Ferredoxin-2 from Aphanothece sacrum presents an awkward chemical problem. The site consists mostly of loops rich in serine, cysteine and alanine, so a binder must satisfy backbone and hydroxyl groups while finding few large nonpolar side chains to cover.

Target sequence: ATYKVTLINEEEGINAILEVADDQTILDAGEEAGLDLPSSCRAGSCSTCAGKLVSGAAPNQDDQAFLDDDQLAAGWVMTCVAYPTGDCTIMTHQESEVL

Starting 81-residue minibinder: SIYEYIVYAYAKKKGDHLTIILIDKFGNEYIYEFDKNSSVEEIIDLIRMLIEMYLMTDSKDLKHQLRSLIIILLRFLKKIQ

Predicted starting complex, target first:
């Protein structure tokens, strides 16, 4: 299935609506669309790719290793290992806020 | 020492098991596995090594990866104490 994933960040000038397959990471989809998104490990264990769920369905991020349960409940998303489960909006460039 | 050759560092987490993986520029993997019964001293030793690597490298990517692993290990250590 394919979902509408909206990536936003006012400071970075990002406001993009993406069609993301449920087997594609949100980071990869953003990069394919030409967005300059932060990444480093791409394995779900560093905070560089962190975003924040603003609205919509929480992505599947079973492979992430950085966020604790409280951070997951608060809507933090490791976009390099996050797969959409429904339409959602995610604020990008949130590493400094998750630390 | 292996500190100079590491170019990539990440973790996997499954339940109570934490795996730390370091990869050098030759493609060799160095794997450290931990669970709730792991030695506090072994975890602290790895943290110390990661800090040394963090201070030595000029790579921004590796610094980000190492800082994140240090945070993960510190949280893990707190959980098992």
């Amino acid at each position: 299935a394919t979902y509408k994933v909206t990536l936003i960040n006012e400071e970075e000038g990002i406001n993009a609506i993406l069609e993301v397959a449920d087997d594609q990471t949100i980071l990869d989809a953003g990069e394919e669309a030409g967005l300059d998104l932060p990444s480093s490990c791409r394995a779900g264990s560093c905070s560089t790719c962190a975003g924040k769920l603003v609205s919509g369905a929480a992505p599947n991020q079973d492979d992430q290793a950085f966020l604790d349960d409280d951070q997951l409940a608060a809507g933090w998303v490791m976009t390099c290992v996050a797969y959409p489960t429904g339409d959602c909006t995610i604020m990008t460039h949130q590493e400094s806020e998750v630390l | 020492s292996i500190y100079e050759y590491i170019v990539y560092a990440y973790a996997k987490k499954k339940g109570d098991h934490l795996t730390i993986i370091l990869i050098d520029k030759f493609g060799n993997e160095y794997i450290y596995e931990f669970d709730k019964n792991s030695s506090v001293e072994e975890i602290i030793d790895l943290i110390r090594m990661l800090i040394e690597m963090y201070l030595m490298t000029d790579s921004k990517d590796l610094k980000h990866q190492l800082r994140s692993l240090i945070i993960i290990l510190l949280r893990f250590l707190k959980k098992i104490q």

All structures here are modelled, and every effect on binding is a prediction rather than a measurement. Each mutant is built from and compared with the working design, the best so far. Residues belong to the binder unless labelled as the target's.

## Mutant 1: E4K

E4K reverses the charge of a loop residue with no lasting target contact. Predicted binding stays about where it was, and the substitution is not kept. K4 also makes no lasting contact, which probably explains the indifference.

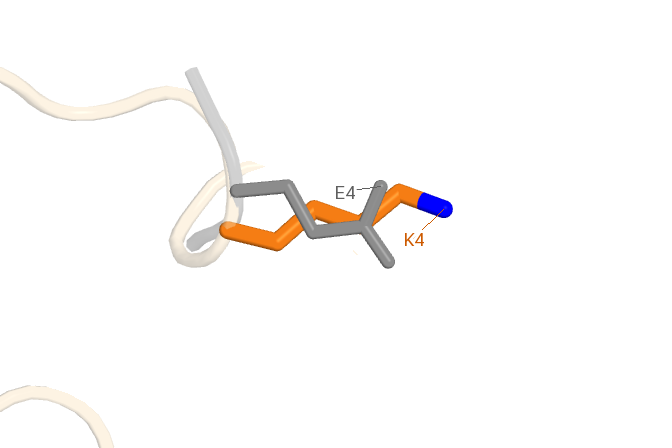
E4K, with the old side chain gray and the new one orange; target residues, blue in close-ups, are too distant to appear. The close-ups each come from a single predicted structure, whose polar contacts are dashed; a bond that most other predictions lack is treated as absent in the text.

## Mutant 2: Y8E+A9I+Q65S

On strand 1, Y8 rests against target C41 and hydrogen-bonds to its backbone, while A9 grazes it. Q65, on helix 2, hydrogen-bonds to target S40 and also meets target C41. The modelled grip loosens sharply. No reliable binding pose emerges; losing the contacts around target C41 is a plausible cause, though no substitution is isolated.

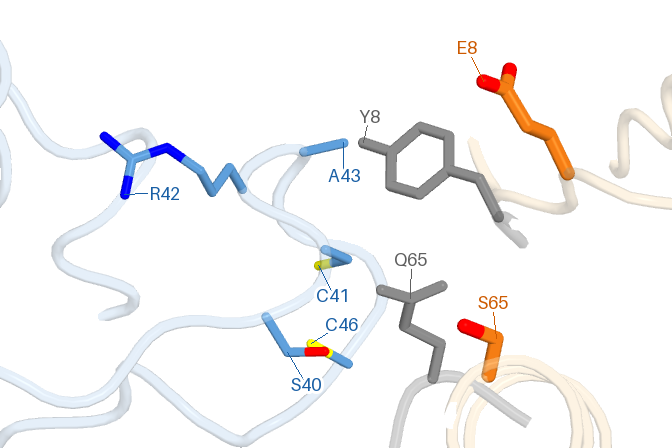
Q65S and Y8E with target S40, C41, R42, A43 and C46.

## Mutant 3: A11V+Q65F

This mutant replaces Q65 together with A11, whose backbone hydrogen-bonds to target S45. Calculations indicate that the pair strongly disfavors complex formation. The binder's placement becomes uncertain. Phenylalanine cannot reproduce glutamine's hydrogen bond, and valine may crowd the approach of strand 1.

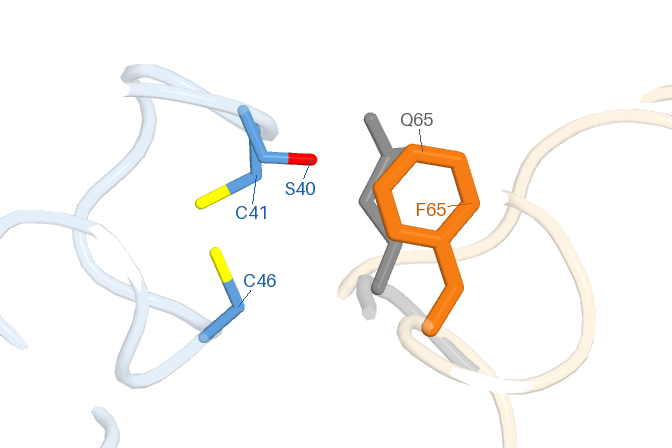
Q65F with target S40, C41 and C46.

## Mutant 4: K12F

K12F puts an aromatic ring on strand 1, where lysine only brushes target A65. The prediction is a worse binder. F12 makes the same marginal contact, so it may give up a charge suited to this acidic target while burying little surface.

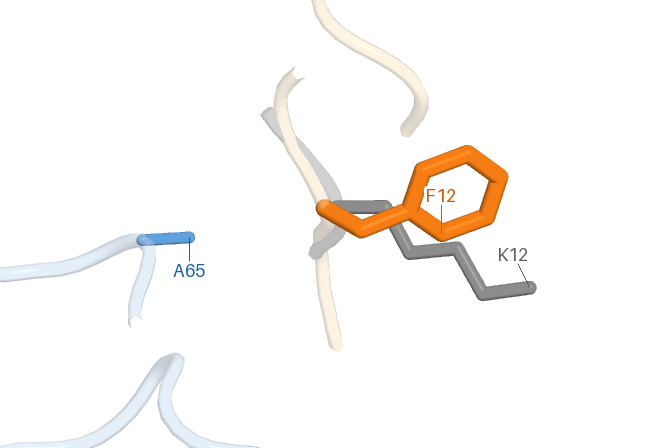
K12F with target A65.

## Mutant 5: Q65K

Q65K alone replaces the neutral amide beside target S40 and C41 with a charged amine. The computed verdict is strongly destabilizing for binding. No dependable pose remains, suggesting that this spot needs glutamine's shape or hydrogen bonding, which a positive charge cannot replace.

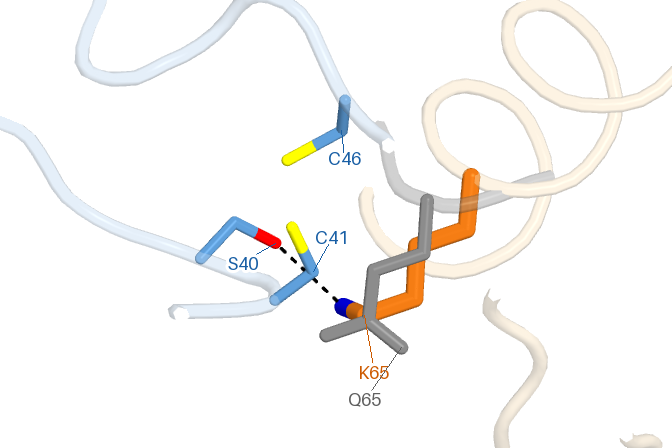
Q65K with target S40, C41 and C46.

## Mutant 6: K12V+D61Y

K12 skims target A65, and the backbone of D61, on helix 2, hydrogen-bonds to target S40. After both substitutions, the binder is predicted to hold far more loosely than the working design. Its contacts cannot be assigned. Tyrosine's bulk or the lost lysine charge could be responsible.

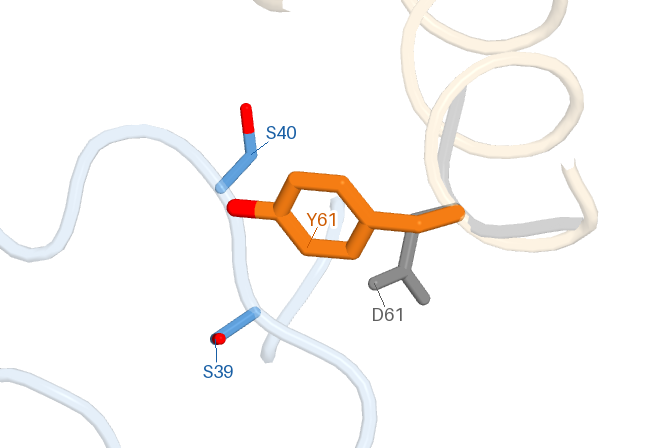
D61Y with target S39 and S40, the old binder overlaid on the new pose.

## Mutant 7: Y10R

Y10, on strand 1, lies against target A43. With Y10R, predicted binding gets better, and this becomes the working design. R10 keeps the same contact, so the gain may come from longer-range attraction to the acidic target.

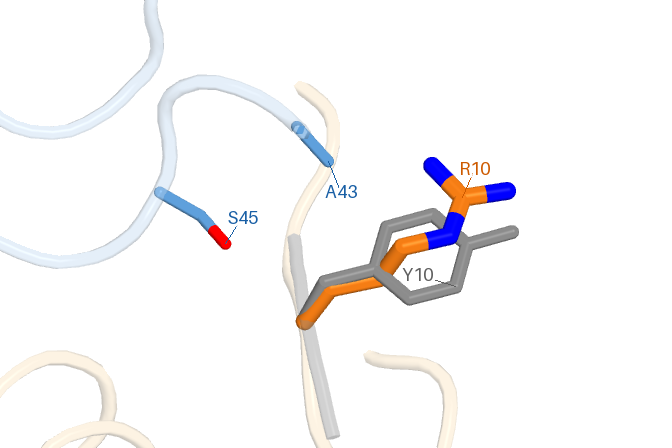
Y10R with target A43 and S45.

## Mutant 8: R10T+K12I+I72E

R10 meets target A43, K12 grazes target A65, and I72, on helix 2, covers target S45, A65 and F66. The predicted grip weakens greatly. No pose can be trusted. Removing positive charges while putting a carboxylate against an aromatic ring probably suits this surface poorly.

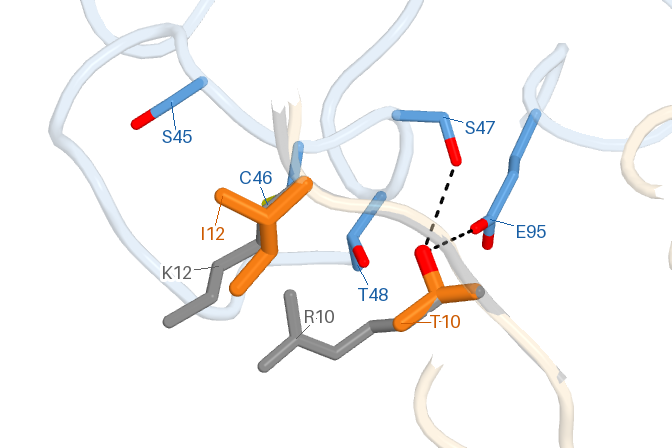
R10T and K12I with target S45, C46, S47, T48 and E95, the old binder overlaid on the new pose.

## Mutant 9: K13M

K13M alters a strand 1 residue resting on target A65. Calculations indicate that it disfavors complex formation. M13 preserves the contact, pointing to lysine's charge as the likely missing ingredient.

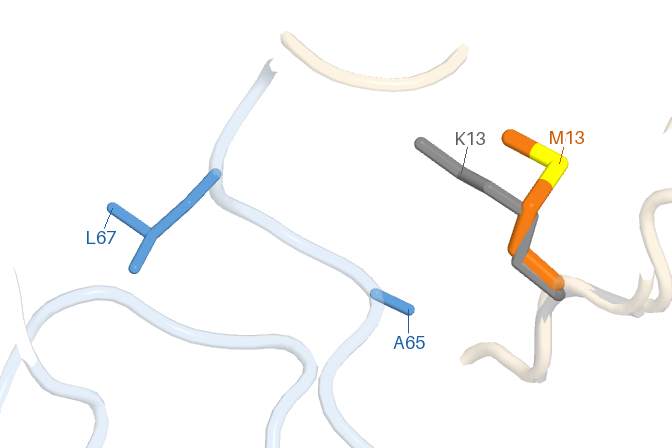
K13M with target A65 and L67.

## Mutant 10: S38T+R48I+H64S

Loop residue S38 and helix 1 residue R48 lack persistent target contacts; H64, on helix 2, lightly touches target S40, C46, T48 and E95. The mutant is predicted to be a better binder, and all three substitutions carry forward. S64 hydrogen-bonds to target T48, while T38 and I48 stay off the interface. A small hydroxyl may fit better than histidine's ring, although its contribution is not isolated.

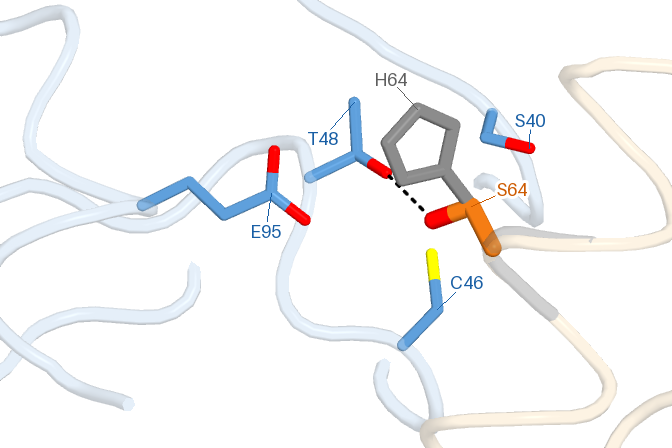
H64S with target S40, C46, T48 and E95.

## Mutant 11: Y8H+I23E+T38S

Y8 leans on target C41 and bonds to its backbone; I23, on strand 2, and T38 have no stable target partner. The combination is computed to destabilize binding. H8 retains the hydrogen bond but loses the packing, and the salt bridge from R67 to target E95 disappears. The smaller ring may cover the cysteine less well.

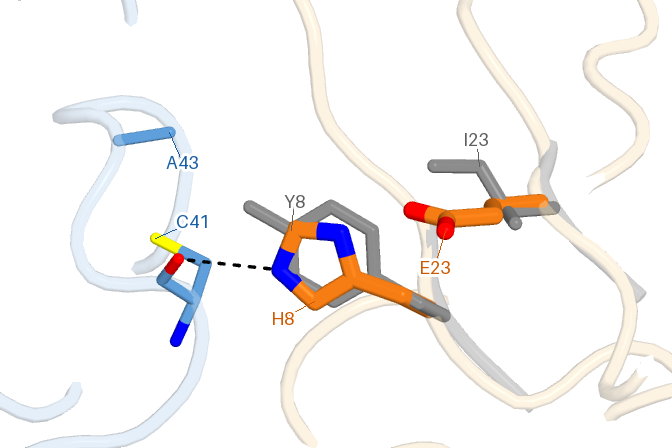
Y8H and I23E with target C41 and A43.

## Mutant 12: R10L+S68E

R10 contacts target A43. S68, on helix 2, nestles against target C46 and F66 and hydrogen-bonds to the backbone of target S47. After these substitutions, the expected hold is far looser than the working design's. The pose is unreliable. Glutamate is probably too large here, and both changes reduce net positive charge.

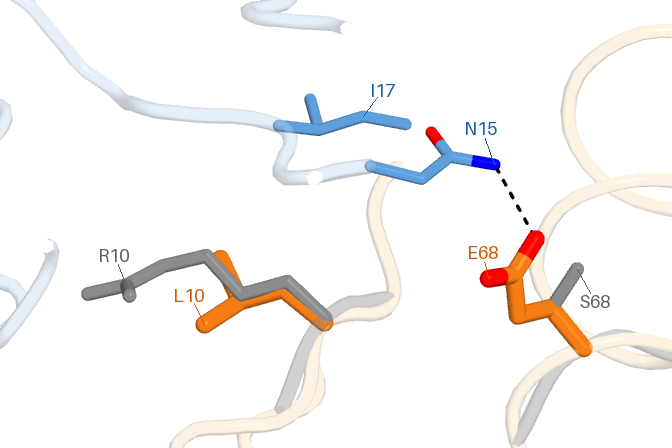
S68E and R10L with target N15 and I17, the old binder overlaid on the new pose.

## Mutant 13: Y8L+R75K

Y8 engages target C41, while R75, on helix 2, hydrogen-bonds to target Q71 and the backbone of target F66. Predicted binding gets much worse. K75 keeps those bonds, but L8 loses its hold, making tyrosine's removal the likelier cause. The D61 bond to target S40 and R67 bridge to target E95 also vanish. New contacts from K13, K14 and I72 to target L67, D63 and A65, respectively, evidently do not compensate.

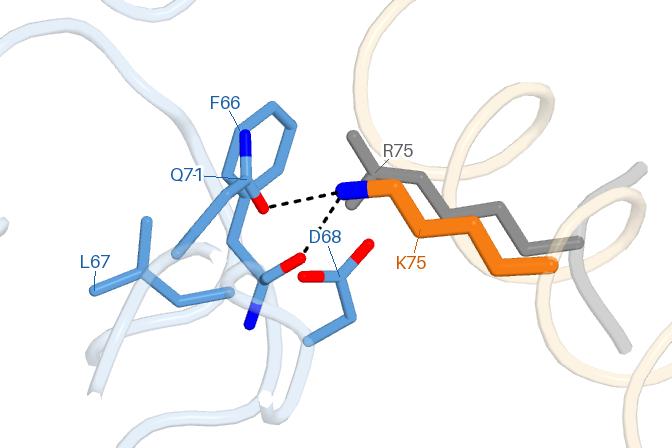
R75K with target F66, L67, D68 and Q71.

## Mutant 14: R10Y+K13L+S59N

R10 and K13 rest on target A43 and A65; loop residue S59 has no lasting contact. The modelled grip loosens. Y10 and L13 keep those partners and I72 gains target A65, but R67 loses its bridge to target E95. Reduced positive charge on strand 1 may contribute.

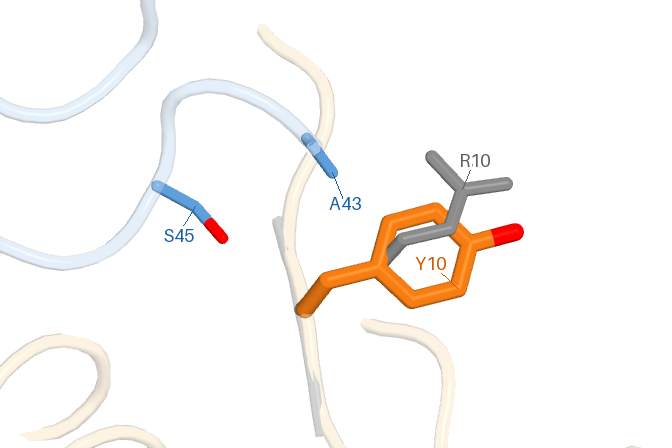
R10Y with target A43 and S45.

## Mutant 15: K13L

K13L alone replaces the lysine beside target A65. Calculations indicate less favorable complex formation. L13 retains that contact and R75 reaches target D68, but links from R67, S68 and R75 to target E95, S47 and Q71, respectively, are lost. As with methionine, nonpolar contact seems an incomplete substitute for lysine.

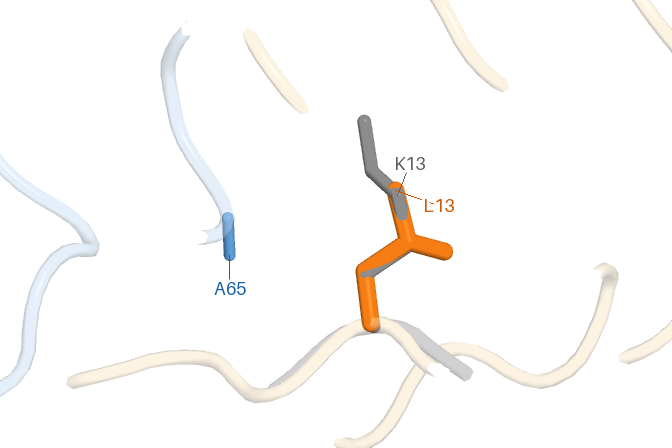
K13L with target A65.

## Mutant 16: R10Y+I48R+K60E

R10 touches target A43, whereas I48 and helix 2 residue K60 make no persistent contact. A worse binder is predicted. Y10 still meets target A43, and I72 adds target A65. The contacts do not explain the decline, though the more negative net charge might.

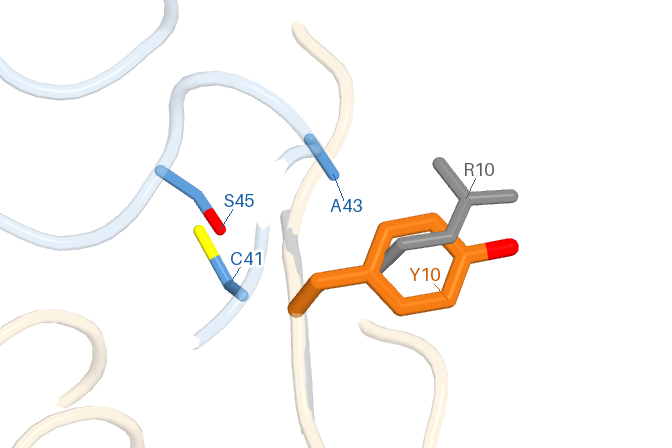
R10Y with target C41, A43 and S45.

## Mutant 17: R10Y+K13L+D58E

The residues against target A43 and A65 change again, now with D58, a loop residue off the interface. The computed verdict is roughly neutral, and the working design stands. Both contacts persist, and I72 gains target A65. Given mutant 14, E58 may offset the other substitutions, but it forms no contact that would explain this.

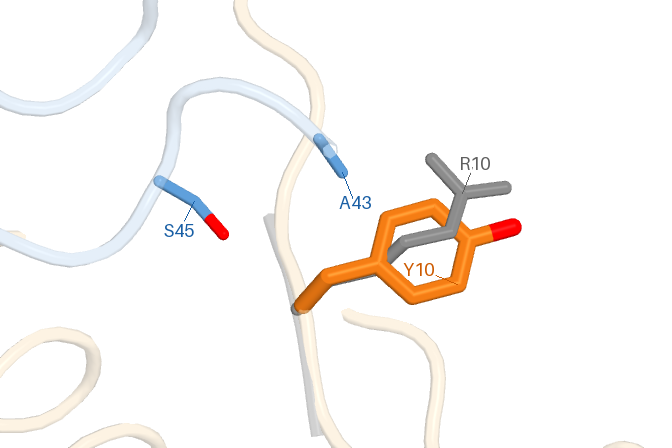
R10Y with target A43 and S45.

## Mutant 18: I23E+L46F

Neither I23 on strand 2 nor L46 on helix 1 consistently touches the target. After I23E+L46F, the binder is predicted to hold more tightly than the working design, and both are kept. E23 and F46 also lie off the interface, so contacts leave the gain unexplained; an effect on the binder's own fold is possible.

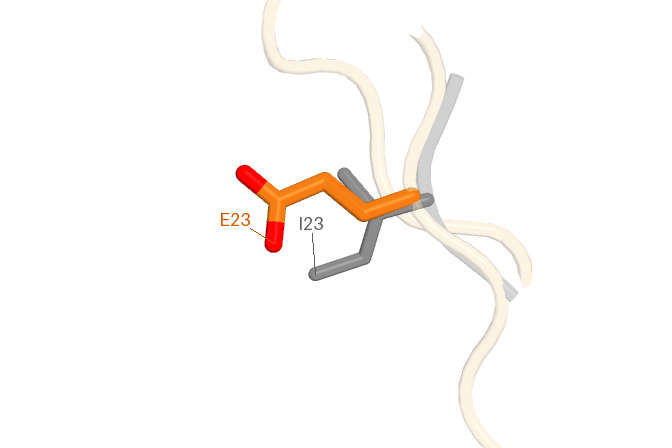
I23E, with no target residue near enough to draw.

## The resulting design

The best design carries Y10R+I23E+S38T+L46F+R48I+H64S. Its predicted binding is far better than the starting design's, and its interface is modelled with confidence.

Final sequence: SIYEYIVYARAKKKGDHLTIILEDKFGNEYIYEFDKNTSVEEIIDFIIMLIEMYLMTDSKDLKSQLRSLIIILLRFLKKIQ

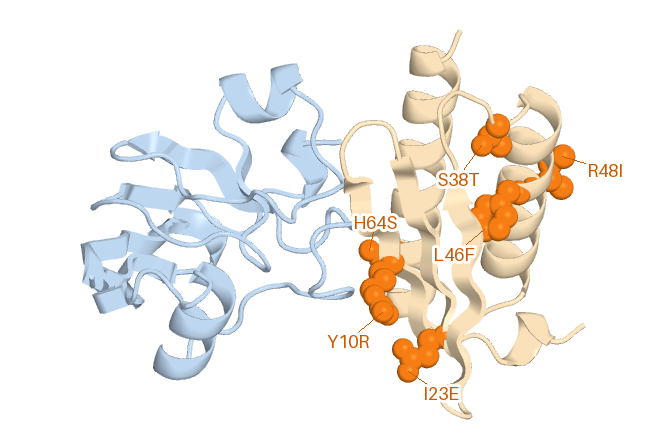
The final complex, with the target pale blue, the binder pale orange and side chains differing from the start as orange spheres.

## What the target wants

The predictions favor an interface carried by strand 1 and helix 2. On the strand, they favor tyrosine at position 8, which both covers and hydrogen-bonds to target C41, and retaining A11, whose backbone bonds to target S45. Positive side chains at 10, 12 and 13 are generally preferred.

On the helix, the favored design uses neutral polar side chains against the target's loop: S64 for target T48, Q65 for target S40 and C41, and a small S68 for the backbone of target S47. The D61 backbone also bonds to target S40. Nonpolar I71 and I72 cover target F66, while R75 bonds to that residue's backbone and to target Q71. Several of these preferences rest only on modelled contacts or combined substitutions.

The predictions argue against replacing Y8 or Q65, placing glutamate at 68 or 72, and trading the strand's positive charges for hydrophobic side chains.